The target is an acyl carrier protein from Sporomusaceae, possibly a single domain of it. The binder is a nanobody, numbered sequentially along its chain rather than by an antibody scheme.

Target: MDVNEIEKVIRGILAERVPGLKAEDIAPQAELSSLGLDSLAFSWVLADMEEAFDIVMQGSDILHLKTLAAAVEYVAKRLQKA

Starting nanobody: QVQLQESGGGSVQPGGSLTLSCAASGYTSSIYIMGWFRQAPGKENEGVAAINVLFGLTTYADSVKGRFTISRDNAKDTVYLRMNSLKPEDTAIYYCASILRRNRRPDEYDYWGQGTQVTVSS

The predicted pose of the binder on its target:
Amino acid sequence: MDVNEIEKVIRGILAERVPGLKAEDIAPQAELSSLGLDSLAFSWVLADMEEAFDIVMQGSDILHLKTLAAAVEYVAKRLQKA
Amino acid sequence: QVQLQESGGGSVQPGGSLTLSCAASGYTSSIYIMGWFRQAPGKENEGVAAINVLFGLTTYADSVKGRFTISRDNAKDTVYLRMNSLKPEDTAIYYCASILRRNRRPDEYDYWGQGTQVTVSS
Repeated sequence: MDVNEIEKVIRGILAERVPGLKAEDIAPQAELSSLGLDSLAFSWVLADMEEAFDIVMQGSDILHLKTLAAAVEYVAKRLQKA
Repeated sequence: QVQLQESGGGSVQPGGSLTLSCAASGYTSSIYIMGWFRQAPGKENEGVAAINVLFGLTTYADSVKGRFTISRDNAKDTVYLRMNSLKPEDTAIYYCASILRRNRRPDEYDYWGQGTQVTVSS
């Protein structure tokens, strides 16, 4: 799965969990915490990512997930190690 | 099955502090979110605070921000609600609740404790 596909999937997850957010409007370098997600909604974004990419995250992985671009890079690296 | 047991409730004067505990037992490795709710007499149940036990992400009701702190001790499968600057309007039965990792329905808590009373009056 290439990074463009990973990004598309992550954008879809974010748009589904944030009312009124369009997937195409997410700036790659914007902090995900600024998108109108409360921590509960962000928890479900992380769970949706685990399911979509068939990965299991650890608590410290959140440090790598601050922006859309970082989340795409994180997933790309995890899939190479699978 | 998950069981939740609250403790730490009691009576305090306005401005006082209490810390509530919620100990989880059973299939606790399945727990993803733990939260606190409260119900005052004649009012609807309201969410107070929640924490993701894996990532440590927290959320609070606006009415308690800056006064209440939720925290976790994963080694004990326990979450805490530290309540400072208590007001009479914080008087309620406080319930612990949990959402399992596989539950994808936000705000639909799977398991509930039996509640602990907090009373703030002079």

The site centres on the target's helical stretch from S39 to E51, where hydrophobic L40, F42, W44 and L46 lie beside acidic D48, E50 and E51. It continues through a loop to G59 and I62. All structures and binding effects here are model predictions, not experimental findings.

## Mutant 1

Problem: Binder Y32 in CDR1 lies against target S43, W44 and A47 and hydrogen-bonds to the S43 backbone. R104 in CDR3 touches A47, bonds to its backbone and forms a salt bridge with E51. What does Y32F+R104K do?

Solution: The mutant ranks worse, with no reliable pose. Losing tyrosine's hydroxyl or arginine's broad hydrogen-bonding tip could be responsible.

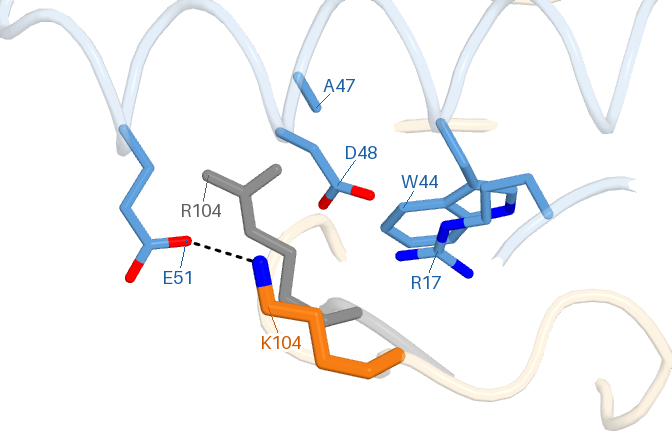
R104K near target A47 and E51, with the old side chain gray, the new one orange and target residues blue. Each close-up shows one of several predicted models, with close polar atoms joined by dashes; the text counts only contacts that most of the models share.

## Mutant 2

Problem: Binder L57 in CDR2 rests on target S39, F42 and I62, while R104 pairs with E51. How does L57S+R104K fare?

Solution: Computed binding goes down sharply, and the pose is uncertain. Serine is probably too small and polar to cover F42 and I62, though lysine may share the blame.

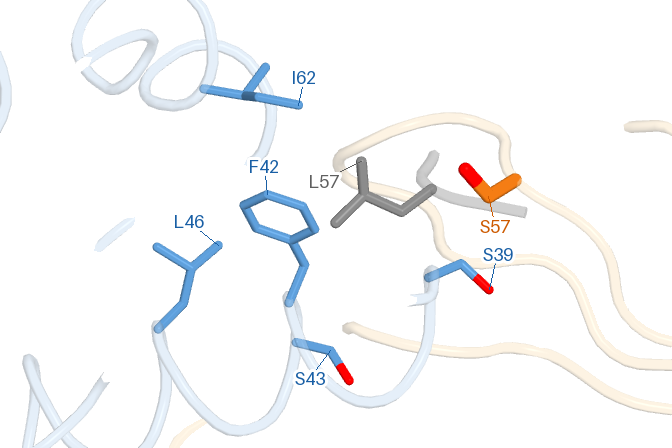
L57S near target S39, F42 and I62.

## Mutant 3

Problem: Binder N52 in CDR2 hydrogen-bonds to target S43, and L57 covers F42 and I62. What follows from N52T+L57H?

Solution: The modelled interface deteriorates badly, leaving no trustworthy pose. Threonine may not reach S43, and polar histidine may suit the hydrophobic patch poorly.

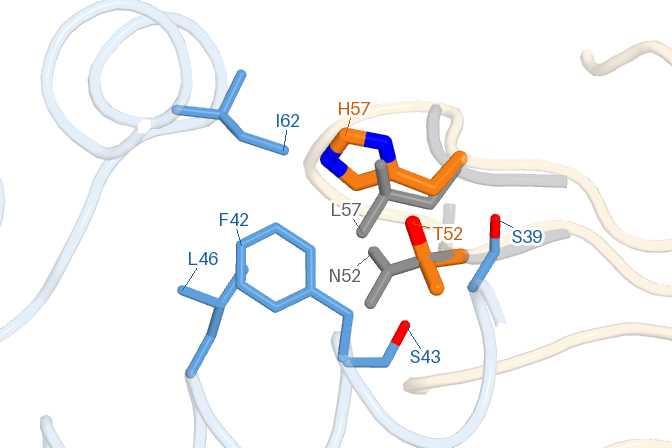
N52T+L57H, overlaid on the earlier design's pose, near target F42, S43 and I62.

## Mutant 4

Problem: Binder Y32 spans target S43, W44 and A47, and L54 in CDR2 touches G59. What is the effect of Y32L+L54I?

Solution: The mutant ranks far worse and cannot be placed reliably. Leucine lacks tyrosine's flat ring and hydroxyl, a plausible cause, although isoleucine's branching could also matter.

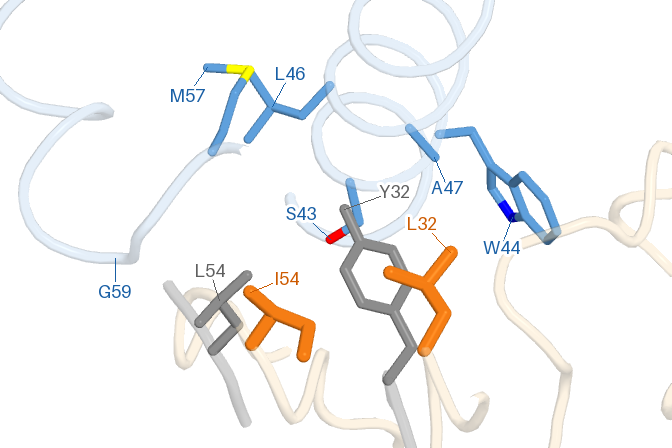
Y32L+L54I near target S43, W44, A47 and G59.

## Mutant 5

Problem: Binder Y32 and R104 both contact target A47, and R104 also reaches E51. How does Y32W+R104N compare?

Solution: The predicted effect is strongly negative, with no dependable pose. Tryptophan may crowd the helix, while short, neutral asparagine cannot form a salt bridge.

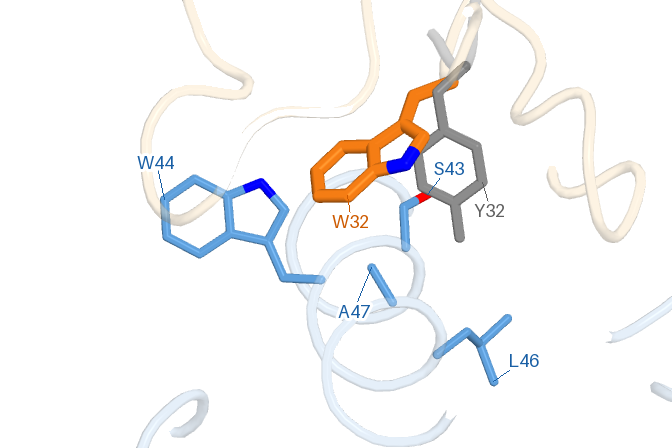
Y32W near target S43, W44 and A47.

## Mutant 6

Problem: Binder Y32 sits on the target helix, and R101 in CDR3 forms a salt bridge with target E50. What happens with Y32R+R101M?

Solution: This is expected to be a much weaker binder, and its pose is unresolved. A flexible, charged chain may replace the ring poorly. The cost of removing R101's charge cannot be separated out.

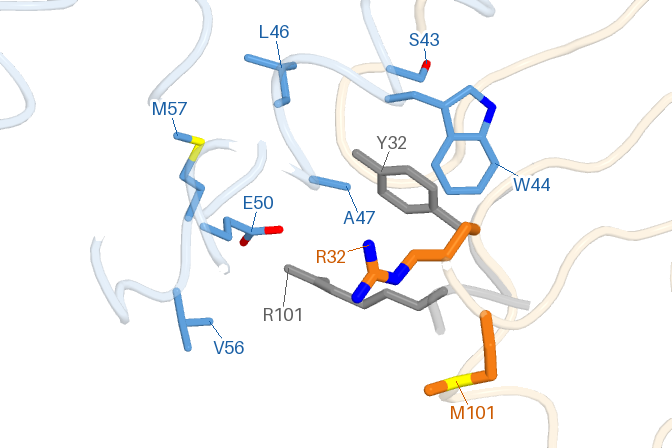
Y32R+R101M, overlaid on the earlier design's pose, near target W44, A47 and E50.

## Mutant 7

Problem: Binder Y32 bonds to the target's S43 backbone, and R104 pairs with E51. What does Y32S+R104F bring?

Solution: Computed binding drops steeply, and no convincing pose emerges. Serine likely leaves the helix uncovered, and phenylalanine offers E51 no charge partner.

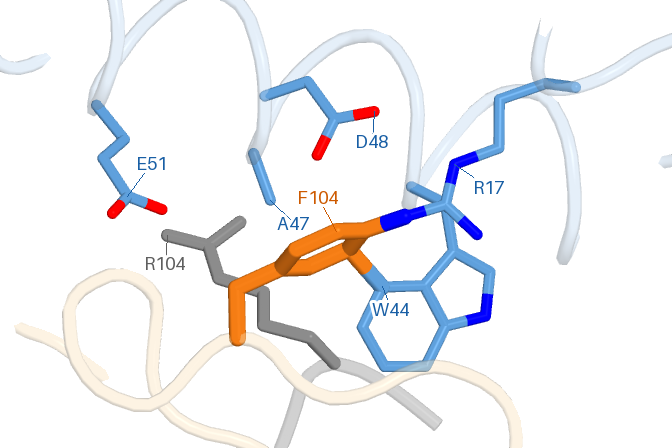
R104F near target A47, D48 and E51.

## Mutant 8

Problem: Binder L54 touches target G59, while N103 in CDR3 only grazes W44. Where does L54Y+N103L rank?

Solution: It ranks far worse, without a reliable pose. A rigid ring may fit poorly beside G59, or the other swap may disturb CDR3; there are no contacts to decide between them.

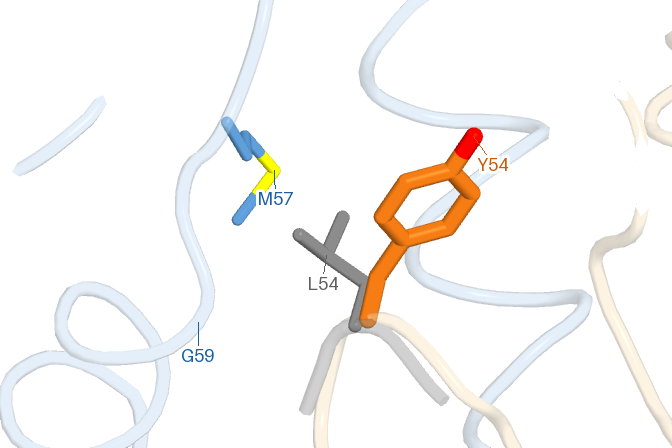
L54Y near target M57 and G59.

## Mutant 9

Problem: Binder L54 lies against target G59, and T59 in CDR2 just brushes target D38 and S39. What does L54R+T59L do?

Solution: The modelled interface improves, making this the best design so far, and both swaps carry forward. R54 forms a salt bridge with E50 and a hydrogen bond to the M57 backbone, while L59 settles against D38 and L40. Arginine's reach and leucine's larger hydrophobic surface may both help. Elsewhere, binder F55 gains target Q58, but the L57 contact with S39 and the P106 contact with W44 disappear. Binder R104 also comes close to the like-charged target R17.

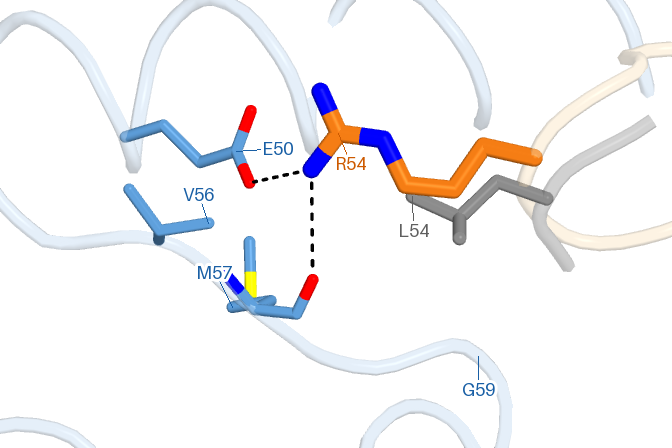
L54R near target E50, M57 and G59.

## Mutant 10

Problem: Binder Y32 still lies on target S43, W44 and A47, and D107 in CDR3 hardly reaches L40. How does Y32F+D107G fare?

Solution: Computed binding is essentially unchanged, and neither swap is kept. F32 retains the packing without the backbone hydrogen bond, and G107 makes no lasting contact. Other contacts shift, including loss of the bonds from binder N52 to S43 and from R101 to E50. The ring thus seems more important than its hydroxyl. That casts suspicion on R104K in mutant 1, although the background differs.

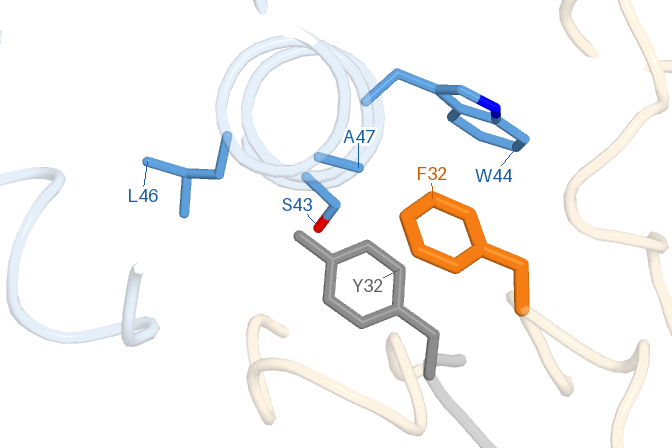
Y32F near target S43, W44 and A47.

## Mutant 11

Problem: Binder I33 in CDR1 touches target L40, and N52 hydrogen-bonds to S43. What comes of I33V+N52D?

Solution: The predicted effect is heavily negative. Both positions keep their contacts, though binder F55 loses G59 and L57 loses F42. The contacts do not fully explain so large a drop; adding negative charge against an acidic target may contribute.

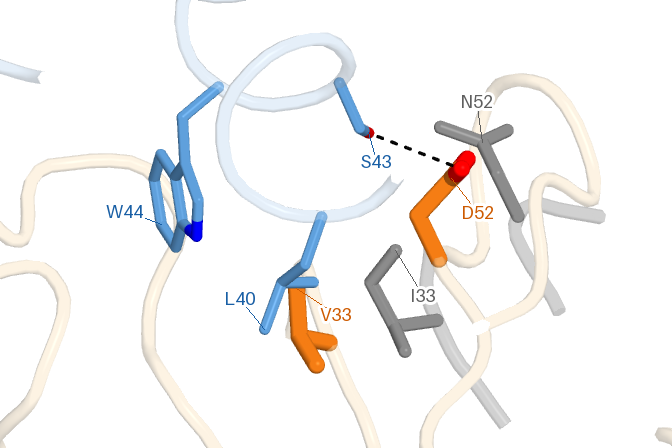
I33V+N52D near target L40, S43 and W44.

## Mutant 12

Problem: Binder Y32 covers the helix, and F55 in CDR2 nestles among target L46, M57, Q58, G59 and I62. What is expected of Y32M+F55M?

Solution: A much weaker binder is expected, with an uncertain pose. Methionine is hydrophobic, but its flexible chain probably cannot reproduce the broad face of these rings.

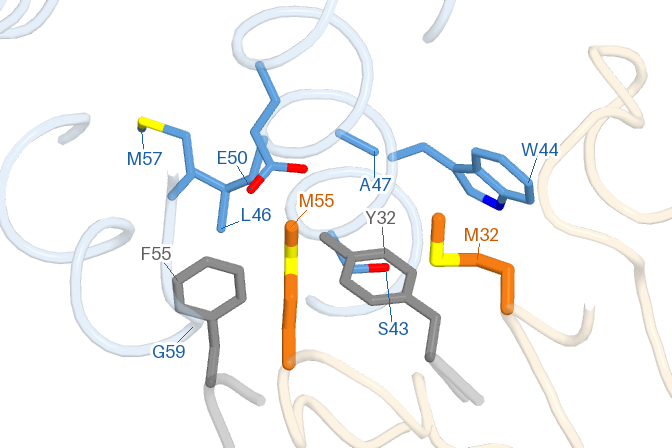
Y32M+F55M near target W44, L46, M57 and G59.

## Mutant 13

Problem: Binder I99 in CDR3 rests on target W44, and D107 has only marginal contact with L40. How does I99L+D107E compare?

Solution: Computed binding goes down. L99 still touches W44, binder I33 and P106 regain it, and E107 has no stable target partner. These contacts do not account for the decline.

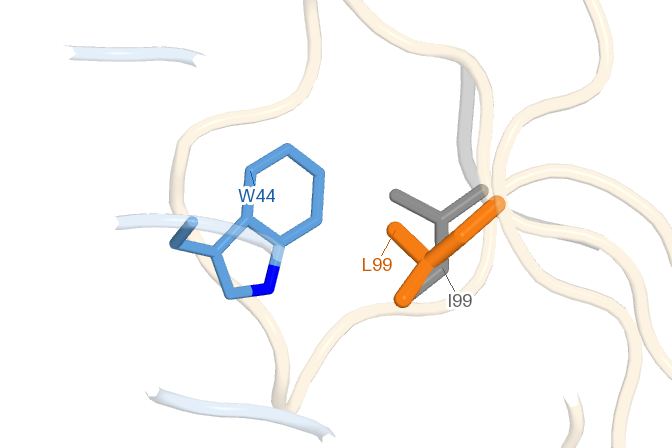
I99L beside target W44.

## Mutant 14

Problem: Binder Y32 contacts target S43, W44 and A47, and L59 lies against D38 and L40. What does Y32I+L59M do?

Solution: The modelled interface deteriorates severely, and the pose becomes unreliable. Losing the ring at 32 is again a likely cause, so methionine at 59 cannot be judged separately.

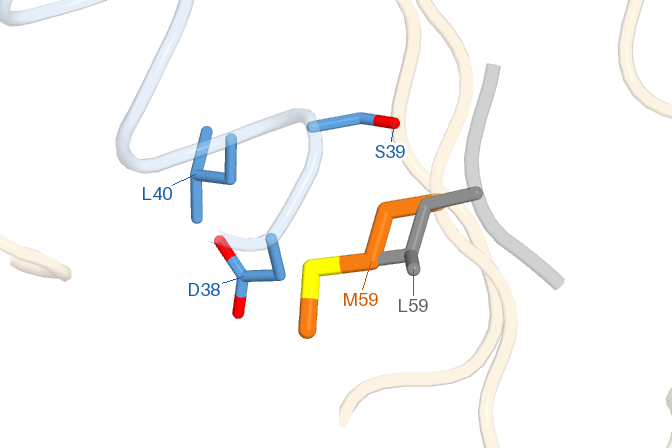
L59M near target D38, S39 and L40.

## Mutant 15

Problem: Binder R101 pairs with target E50, while R105 in CDR3 has no consistent target contact. What follows from R101I+R105W?

Solution: The predicted effect is positive, and both swaps enter the best design so far. W105 lies against target E16 and R17, whereas I101 gives up the salt bridge and only skims W44. Binder P106 returns to W44, and the like-charge encounter between R104 and R17 disappears. Tryptophan plausibly extends the interface, while R54's pairing with E50 may make R101 dispensable.

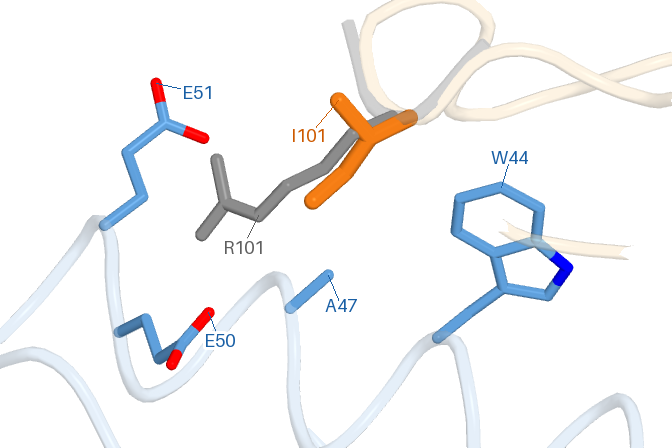
R101I near target W44, A47 and E50.

## Mutant 16

Problem: Binder L59 touches target D38 and L40, and W105 touches E16 and R17. What happens when L59T+W105R restores their starting residues?

Solution: The mutant ranks worse and is set aside. T59 keeps only L40, and R105 finds no steady partner. Binder L57 also loses I62, and P106 loses W44. At least one of the two hydrophobic side chains therefore appears useful.

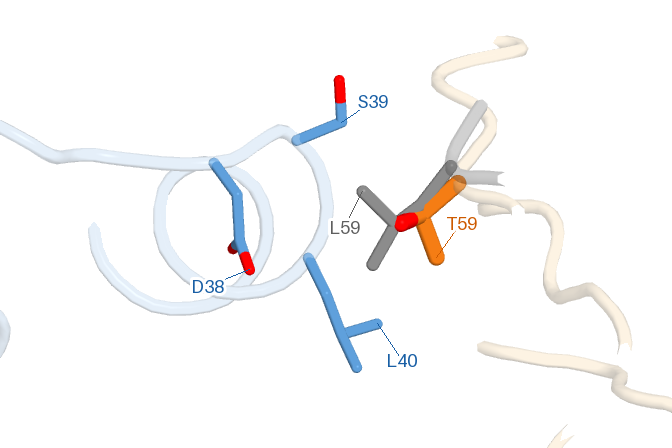
L59T near target D38, S39 and L40.

## What this target wants

The best design overall is mutant 15, carrying L54R+T59L+R101I+R105W. Its computed binding is far better than that of the start, and its modelled interface is moderately confident.

Final nanobody: QVQLQESGGGSVQPGGSLTLSCAASGYTSSIYIMGWFRQAPGKENEGVAAINVRFGLTLYADSVKGRFTISRDNAKDTVYLRMNSLKPEDTAIYYCASILIRNRWPDEYDYWGQGTQVTVSS

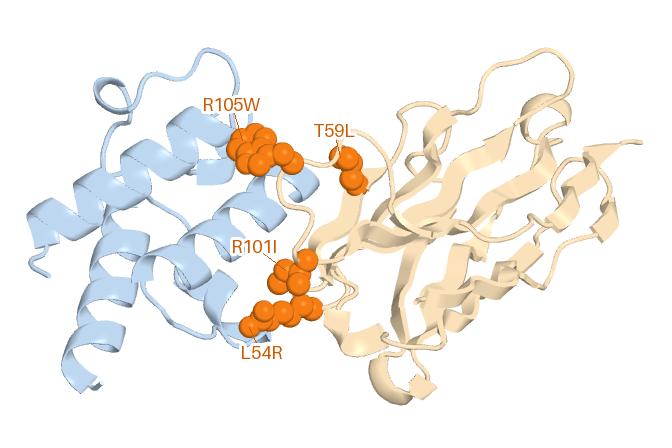
The final complex, with the target pale blue, the binder pale orange and side chains that differ from the start as orange spheres.

The predictions favor a hydrophobic, aromatic centre. Binder position 32 suits tyrosine, or perhaps phenylalanine, over target S43, W44 and A47. Binder F55 and L57 cover the patch around target F42, L46 and I62, while I33 and L59 meet L40, and I99 and P106 meet W44. Binder N52 hydrogen-bonds to target S43, and T58 makes a backbone hydrogen bond with S39.

At the edges, the predictions favor arginines that reach acidic groups: binder R54 to target E50, and R104 to D48 and E51. Binder W105 adds a broad surface against target E16 and R17.

They disfavor mutants with tryptophan or a nonaromatic residue at 32, a polar residue at 57, or replacements for N52, F55 or R104. Because every mutant combines swaps, these preferences for individual positions remain inferences.